# Side-chain swaps in a minibinder against a toxin-antitoxin translational repressor

The target was the cytotoxic translational repressor of a toxin-antitoxin stability system from Comamonadaceae. Its binding site combined a loop near the N terminus, a neighbouring helical surface and one strand residue, forming a hydrophobic patch bordered by positive charges.

Target sequence: MAGGFRVVGRTDRFKKDFARLDAQQQQAVLECIRDLALNPIPTVRRYHCVSNKRPKVYSLDVFPNHSYKMTIQIEGSDVTLRRVGTHKSIDGNP

Starting binder, 93 residues: SFKEALKLFKELEKLEGKEFVEAFEKMGGDAFEILHDILLEMPGGYDPNSPEFEEIMALYIQADDPKEYKKLHKKMMKIFEKYEKKLEKKKKQ

A model of the two together, with the target as the first chain:
Amino acid sequence: MAGGFRVVGRTDRFKKDFARLDAQQQQAVLECIRDLALNPIPTVRRYHCVSNKRPKVYSLDVFPNHSYKMTIQIEGSDVTLRRVGTHKSIDGNP
Amino acid sequence: SFKEALKLFKELEKLEGKEFVEAFEKMGGDAFEILHDILLEMPGGYDPNSPEFEEIMALYIQADDPKEYKKLHKKMMKIFEKYEKKLEKKKKQ
Repeated sequence: MAGGFRVVGRTDRFKKDFARLDAQQQQAVLECIRDLALNPIPTVRRYHCVSNKRPKVYSLDVFPNHSYKMTIQIEGSDVTLRRVGTHKSIDGNP
Repeated sequence: SFKEALKLFKELEKLEGKEFVEAFEKMGGDAFEILHDILLEMPGGYDPNSPEFEEIMALYIQADDPKEYKKLHKKMMKIFEKYEKKLEKKKKQ
């Protein structure tokens, strides 16, 4: 299904979002990024489209309790890390 | 090819400061493509729990000044050169 992605970049916003996370949250994000390379992406990440425009934007869960989300932009197999934060913040502005 | 891409990435070391950072960001996707290809295509190469991958990704996400980008470049070159030697060994077998 979906997976086997390569991270080719990150936005300035992702950089700032990541820097605000604590160490445990940062580690969970790194594990989420690592899972992007798997094929398929584990179902617990609830990978799904949140914008069908160009570029397409997808969301993944960072924690099993769904408290934090990470969004990515995709072009083919290439991923740019877009945002990371609370599910409320991300759902309002992915 | 891998050898050509690695040569171009290594040549970034000749640049300094802001010019290095800009050149790295232009190649960033290509450099990570090389890393992923090495990790995915080599027998026993890909390890999703690899501390090297996590360390490089953490540095990349947070890199800001030219010193941080130089550190990142150096770490990536060590990994690329390690796997280049592994590939050359396999060809001769």

All structures and binding outcomes here were predicted by computation, and none came from an experiment.

In the starting model, binder helix 3 laid M57, A58 and I61 on the hydrophobic patch and Y60 against target G9 and R10. Helix 2 supplied salt bridges from E25 to target R10 and from E33 to target R6. Each step was made from, and compared with, the best design so far, called the parent.

## 1. Y46W

The swap Y46W left predicted binding essentially unchanged. In a binder loop, Y46 had hydrogen-bonded to the backbone of target R34, whereas tryptophan found no lasting contact. Binder P48 and I61 also lost their packing on target R34 and L81, respectively, apparently at little cost. The parent was kept.

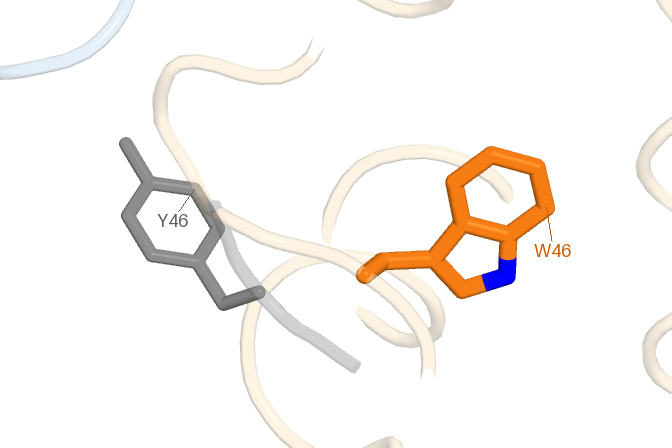
Y46W with the old binder laid onto the new pose, the old side chain gray and the new one orange; target residues, blue in close-ups, are too distant to appear. Throughout, dashed lines are the polar contacts of just the one model drawn; the text counts only contacts that most of the models share.

## 2. Y69R

With Y69R, computed binding went down sharply. Y69, on binder helix 4, had hydrogen-bonded to target R10, and the variant could not be placed reliably on the target. A positive charge beside R10 may have been repelled, although no trustworthy structure was available to confirm this. The swap was dropped.

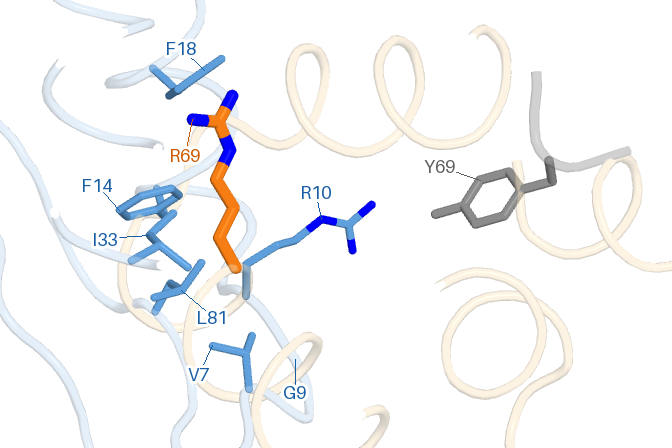
Y69R laid onto the parent's pose, with target V7, G9, R10, F14, F18, I33 and L81.

## 3. F32W

F32W, on helix 2, was predicted to be tolerated. Phenylalanine had only grazed target V7, while the larger indole rested on target V8. Meanwhile binder E54 gained packing on target L30, lost its salt bridge to R34 and approached the like-charged E31. Gains and losses may have cancelled, and the parent stayed.

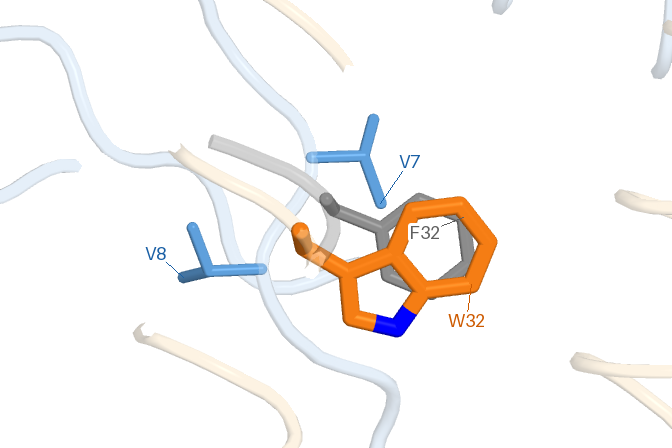
F32W beside target V7 and V8.

## 4. E54D

Predicted affinity increased with E54D. On helix 3, aspartate kept the hydrogen bond to target Q27 and the salt bridge to R34, and added packing on L30. Elsewhere, binder D30 gained a salt bridge to target R6, while binder H36 and P48 stopped packing on R6 and R34, respectively. The shorter side chain may have fitted more snugly against the target helix. E54D was carried forward.

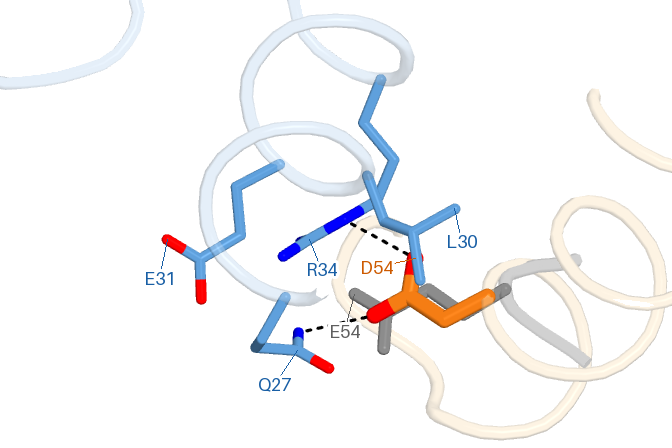
E54D among target Q27, L30, E31 and R34.

## 5. Q62M

Computed binding held level with Q62M. Near the end of helix 3, glutamine had lain against target F18, and methionine reached both F18 and A19. A nonpolar side chain was a reasonable chemical match for that surface, but the extra contact brought no clear benefit, and Q62 was retained.

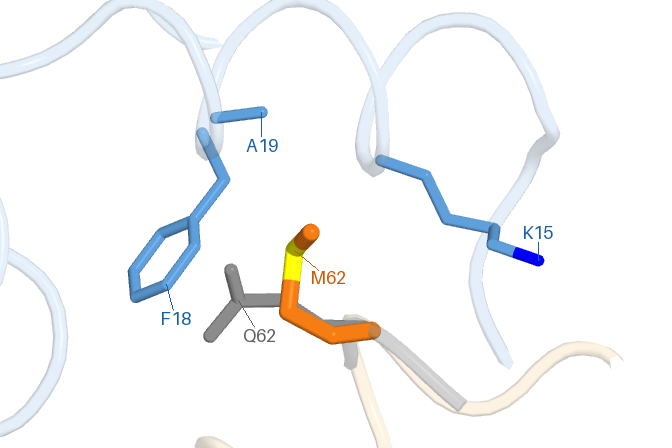
Q62M with target K15, F18 and A19.

## 6. G29F and E33K

Together, the helix 2 swaps G29F and E33K were predicted to be tolerated. F29 covered target V8, which glycine had hardly reached. K33 still lay against target R6 and also met V8, but its salt bridge went to target D78 in place of R6.

Binder D37 replaced D30 as a charge partner for R6, and binder H36 regained its packing there. Having several acidic residues near this arginine may have cushioned the charge reversal. Neither swap was kept.

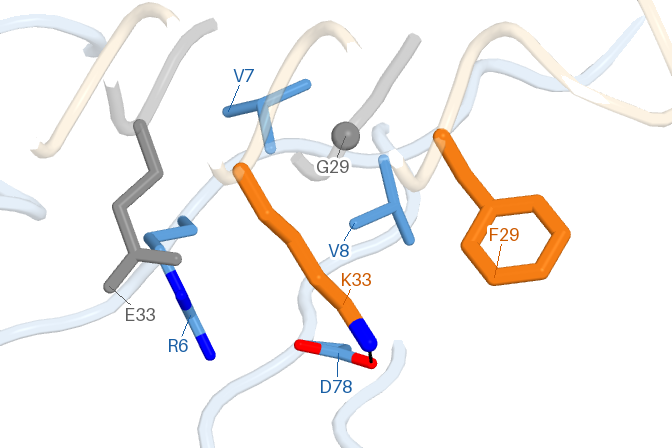
E33K and G29F with target R6, V7, V8 and D78.

## 7. G29V

G29V made no appreciable difference to predicted affinity. Valine turned a glancing contact with target V8 into packing, while binder D30 lost its salt bridge to target R6. As in step 6, filling position 29 came with an exchange of contacts and no net gain. The parent stood.

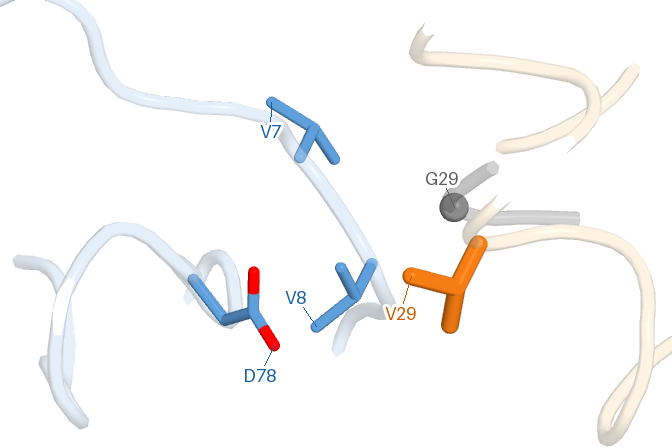
G29V near target V7, V8 and D78.

## 8. E25F and F32L

The variant with E25F and F32L was predicted to bind more weakly. L32 settled against target V7, which F32 had only brushed, but F25 offered nothing in place of the salt bridge to target R10. Also lost were the hydrogen bonds from binder Y69 to R10 and the backbone bonds linking binder Y60 to R10 and A63 to target K15.

Removing the carboxylate plausibly loosened the network around R10, though neither swap was tested alone. Both were discarded.

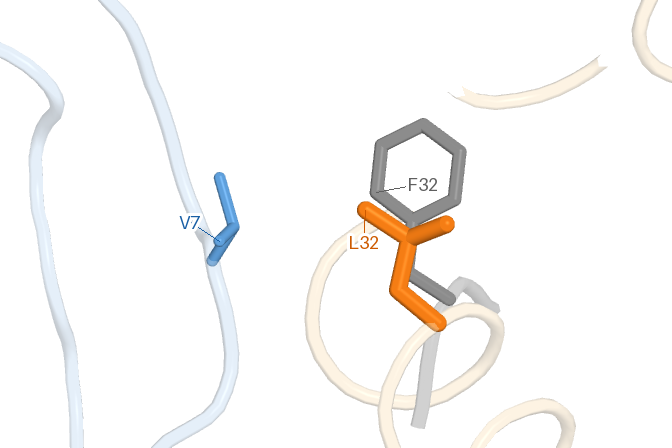
F32L beside target V7.

## 9. Y60N

Y60N was predicted to be severely damaging. On helix 3, Y60 had lain over target G9 and R10 and made a backbone hydrogen bond with R10; with asparagine, no dependable binding arrangement emerged. Glycine leaves the main chain exposed to a flat ring, and a small amide probably could not cover that surface. Tyrosine stayed.

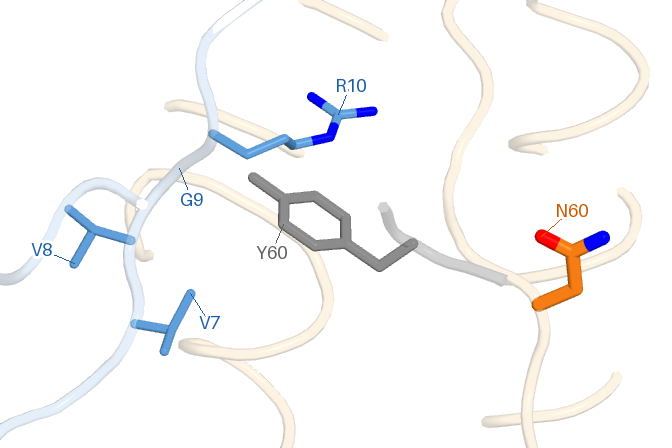
Y60N laid onto the parent's pose, with target V7, V8, G9 and R10.

## 10. H36Y and S50V

Predicted binding was improved by H36Y with S50V. On helix 2, H36 had rested on target A37. Tyrosine kept that contact, packed against target R6 and hydrogen-bonded to the backbone of V7. In the binder loop, S50 had lacked a stable partner, and valine only skimmed target R34. Binder D37 took over the R6 salt bridge from D30.

The longer reach of tyrosine offered a possible explanation, but the two swaps were not separated. Both entered the parent.

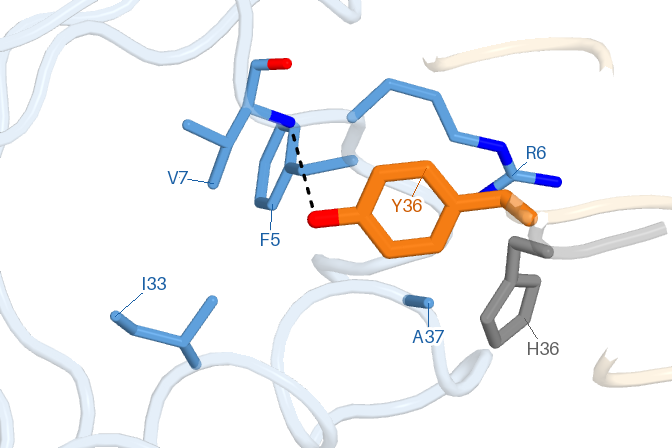
H36Y with target F5, R6, V7, I33 and A37.

## 11. Y46I

The loop swap Y46I was predicted to be tolerated. In this parent Y46 leaned on target L38, and isoleucine did the same, suggesting that this nonpolar contact needed neither a ring nor a hydroxyl. The swap was not adopted.

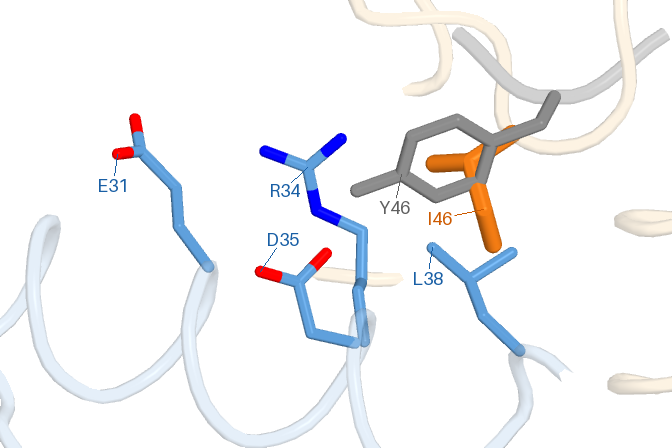
Y46I near target E31, R34, D35 and L38.

## 12. P43A

Computed binding went up with P43A. At the end of helix 2, neither proline nor alanine held a contact with the target. Binder Y36 shifted onto target R34, giving up its packing on R6 and its hydrogen bond to V7, and the R6 salt bridge returned from binder D37 to D30.

These contacts did not explain the gain. Alanine suits helices better than proline, so an indirect effect on the backbone was possible. The variant became the parent.

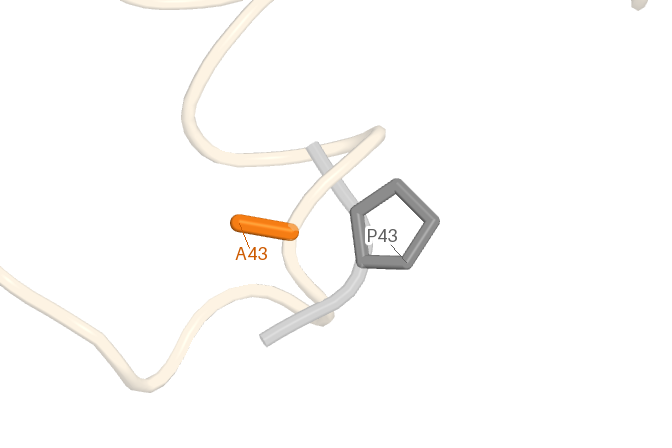
P43A, with no target residue near enough to be drawn.

## 13. G28I

G28I was predicted to be advantageous. Glycine at this helix 2 position had made no lasting contact, whereas isoleucine reached target V8, and binder F32 now packed against target V7. The branched side chain probably extended the hydrophobic cover over these two valines, and replacing glycine may also have steadied the helix. G28I was carried forward.

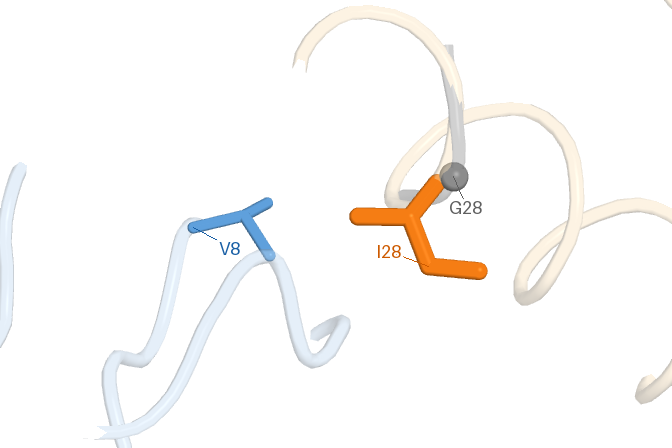
G28I beside target V8.

## 14. D54A

Predicted affinity stayed about the same with D54A. Alanine kept the packing on target L30 but lost the hydrogen bond to Q27 and the salt bridge to R34. Binder P48 also lost its backbone hydrogen bond to R34. Those polar links thus seemed dispensable in this parent, and the gain in step 4 may have owed more to compact size than to charge. D54 remained.

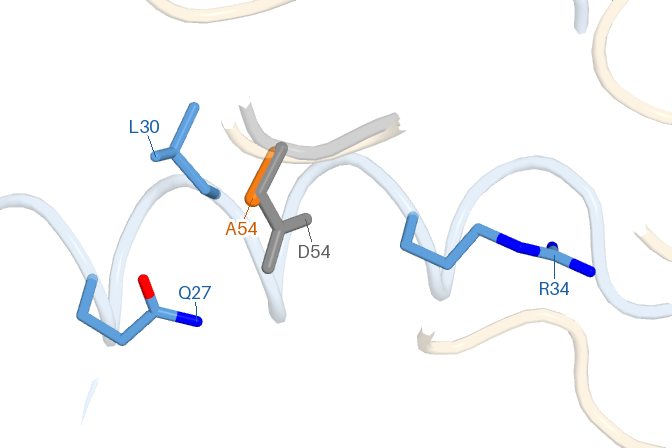
D54A with target Q27, L30 and R34.

## 15. D54A and Q62M

Combining D54A with Q62M left predicted binding unchanged. A54 again held only target L30, without the polar links to Q27 and R34, and M62 added target A19 to the existing F18 contact. Each swap had been neutral separately, and pairing them revealed no hidden benefit. The parent was kept.

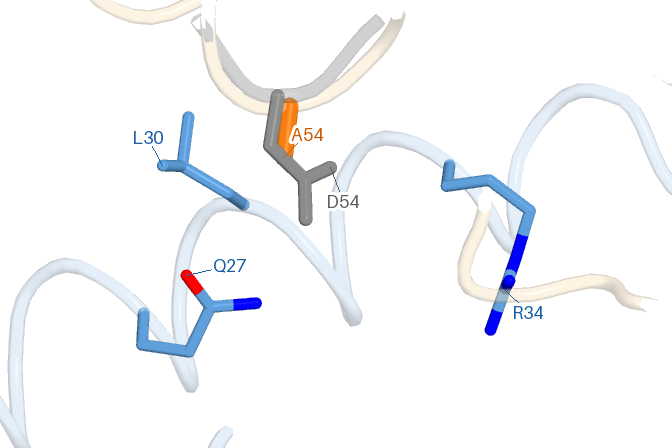
D54A in the double variant, with target Q27, L30 and R34.

## 16. L40K and A58L

L40K with A58L was predicted to be tolerated. Position 40, on helix 2, had no stable target partner before or after. On helix 3, L58 kept alanine's contact with target L30 and extended to F18. However, binder Q62 came off F18, and the backbone hydrogen bonds from binder P48 to target R34 and from I61 to target R10 disappeared. The added bulk may have displaced as much as it contributed. Neither swap was retained.

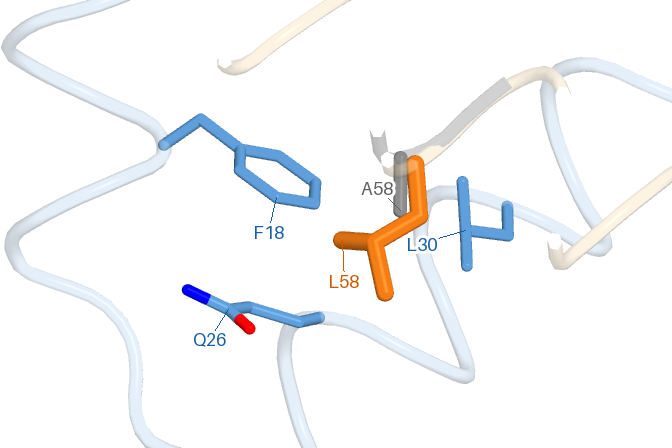
A58L among target F18, Q26 and L30.

## 17. Y46W and Y60Q

Predicted binding was greatly reduced by Y46W with Y60Q. Y46 had no persistent contact in this parent, and tryptophan spread over target R34, D35 and L38. Q60, however, only brushed the target loop from V7 to R10, losing tyrosine's packing and hydrogen bonds. Binder E25, I28 and D30 also lost their respective contacts with target R10, V8 and R6.

Since Y46W had been neutral and Y60N severely damaging in earlier parents, loss of the ring at position 60 was the likelier cause. The pair was rejected.

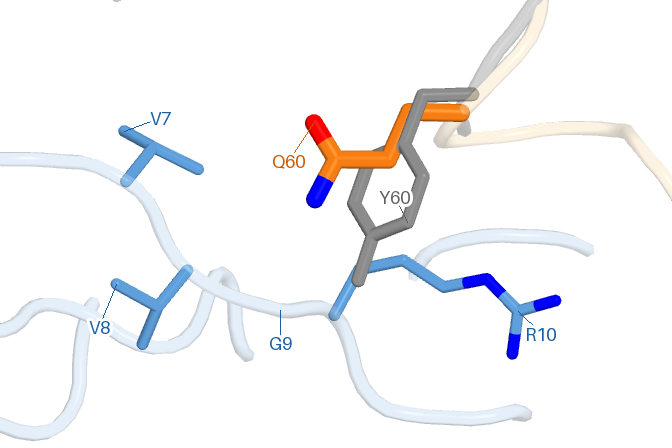
Y60Q beside target V7, V8, G9 and R10.

## 18. Q62M

Tried alone on the current parent, Q62M left computed binding where it was. Methionine again touched target A19 as well as F18, and binder A58 gained packing on F18. More nonpolar contact at this edge still appeared to add little, so the parent stayed.

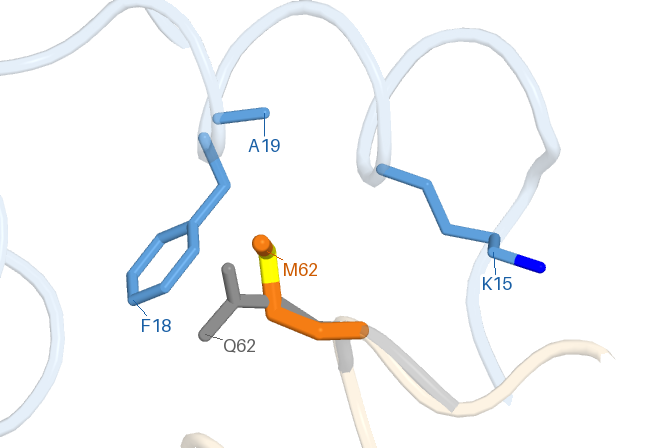
Q62M near target K15, F18 and A19.

## 19. Y46K and D54A

The variant carrying Y46K and D54A was predicted to bind about as tightly as the parent. Like the tyrosine before it, K46 held no contact with the target. A54 kept target L30 while giving up Q27 and R34, and binder P48 gained packing on R34. Both positions again looked permissive, and neither swap was taken up.

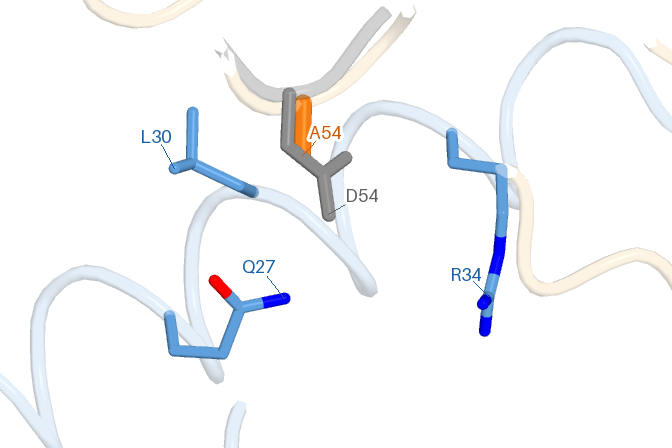
D54A in the variant with Y46K, shown with target Q27, L30 and R34.

## The final design

The best design came from step 13 and carried G28I, H36Y, P43A, S50V and E54D. It was predicted to bind far more tightly than the starting binder, and its interface was modelled with confidence.

Final sequence: SFKEALKLFKELEKLEGKEFVEAFEKMIGDAFEILYDILLEMAGGYDPNVPEFDEIMALYIQADDPKEYKKLHKKMMKIFEKYEKKLEKKKKQ

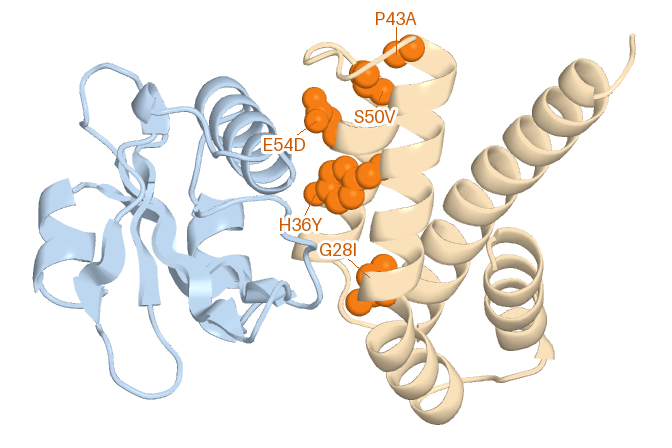
The whole final complex, with the target pale blue, the binder pale orange and the side chains that differ from the start as orange spheres.

## What this target wants from a binder

Above all, the predictions favored an intact network around target G9 and R10. It comprised tyrosine at binder position 60 to cover the loop, tyrosine at 69 and an acid at 25 to engage R10, and backbone hydrogen bonds involving binder Y60, I61 and A63. Small amides at 60 and arginine at 69 accompanied the largest predicted losses, and the pair of swaps that removed E25 was also unfavorable.

The hydrophobic centre was carried by binder M57 on target V7, L30 and I33, and by binder I61 on target F14, F18 and L81, although neither was varied. Beside it, the predictions favored isoleucine at 28 against target V8 and a short side chain at 54 against target L30, where alanine served about as well as aspartate. They also favored alanine over proline at 43, outside the contact surface, and Y36 with V50 as a pair.

At the rim, binder D30 and E33 paired with target R6, and binder D64 with target K15, though the partners of R6 changed readily. Position 46 accepted varied side chains, while added bulk or hydrophobicity at 29, 32, 58 and 62 brought new contacts without improving predicted binding. The predictions thus favored adding packing selectively while leaving the residues around target R10 undisturbed.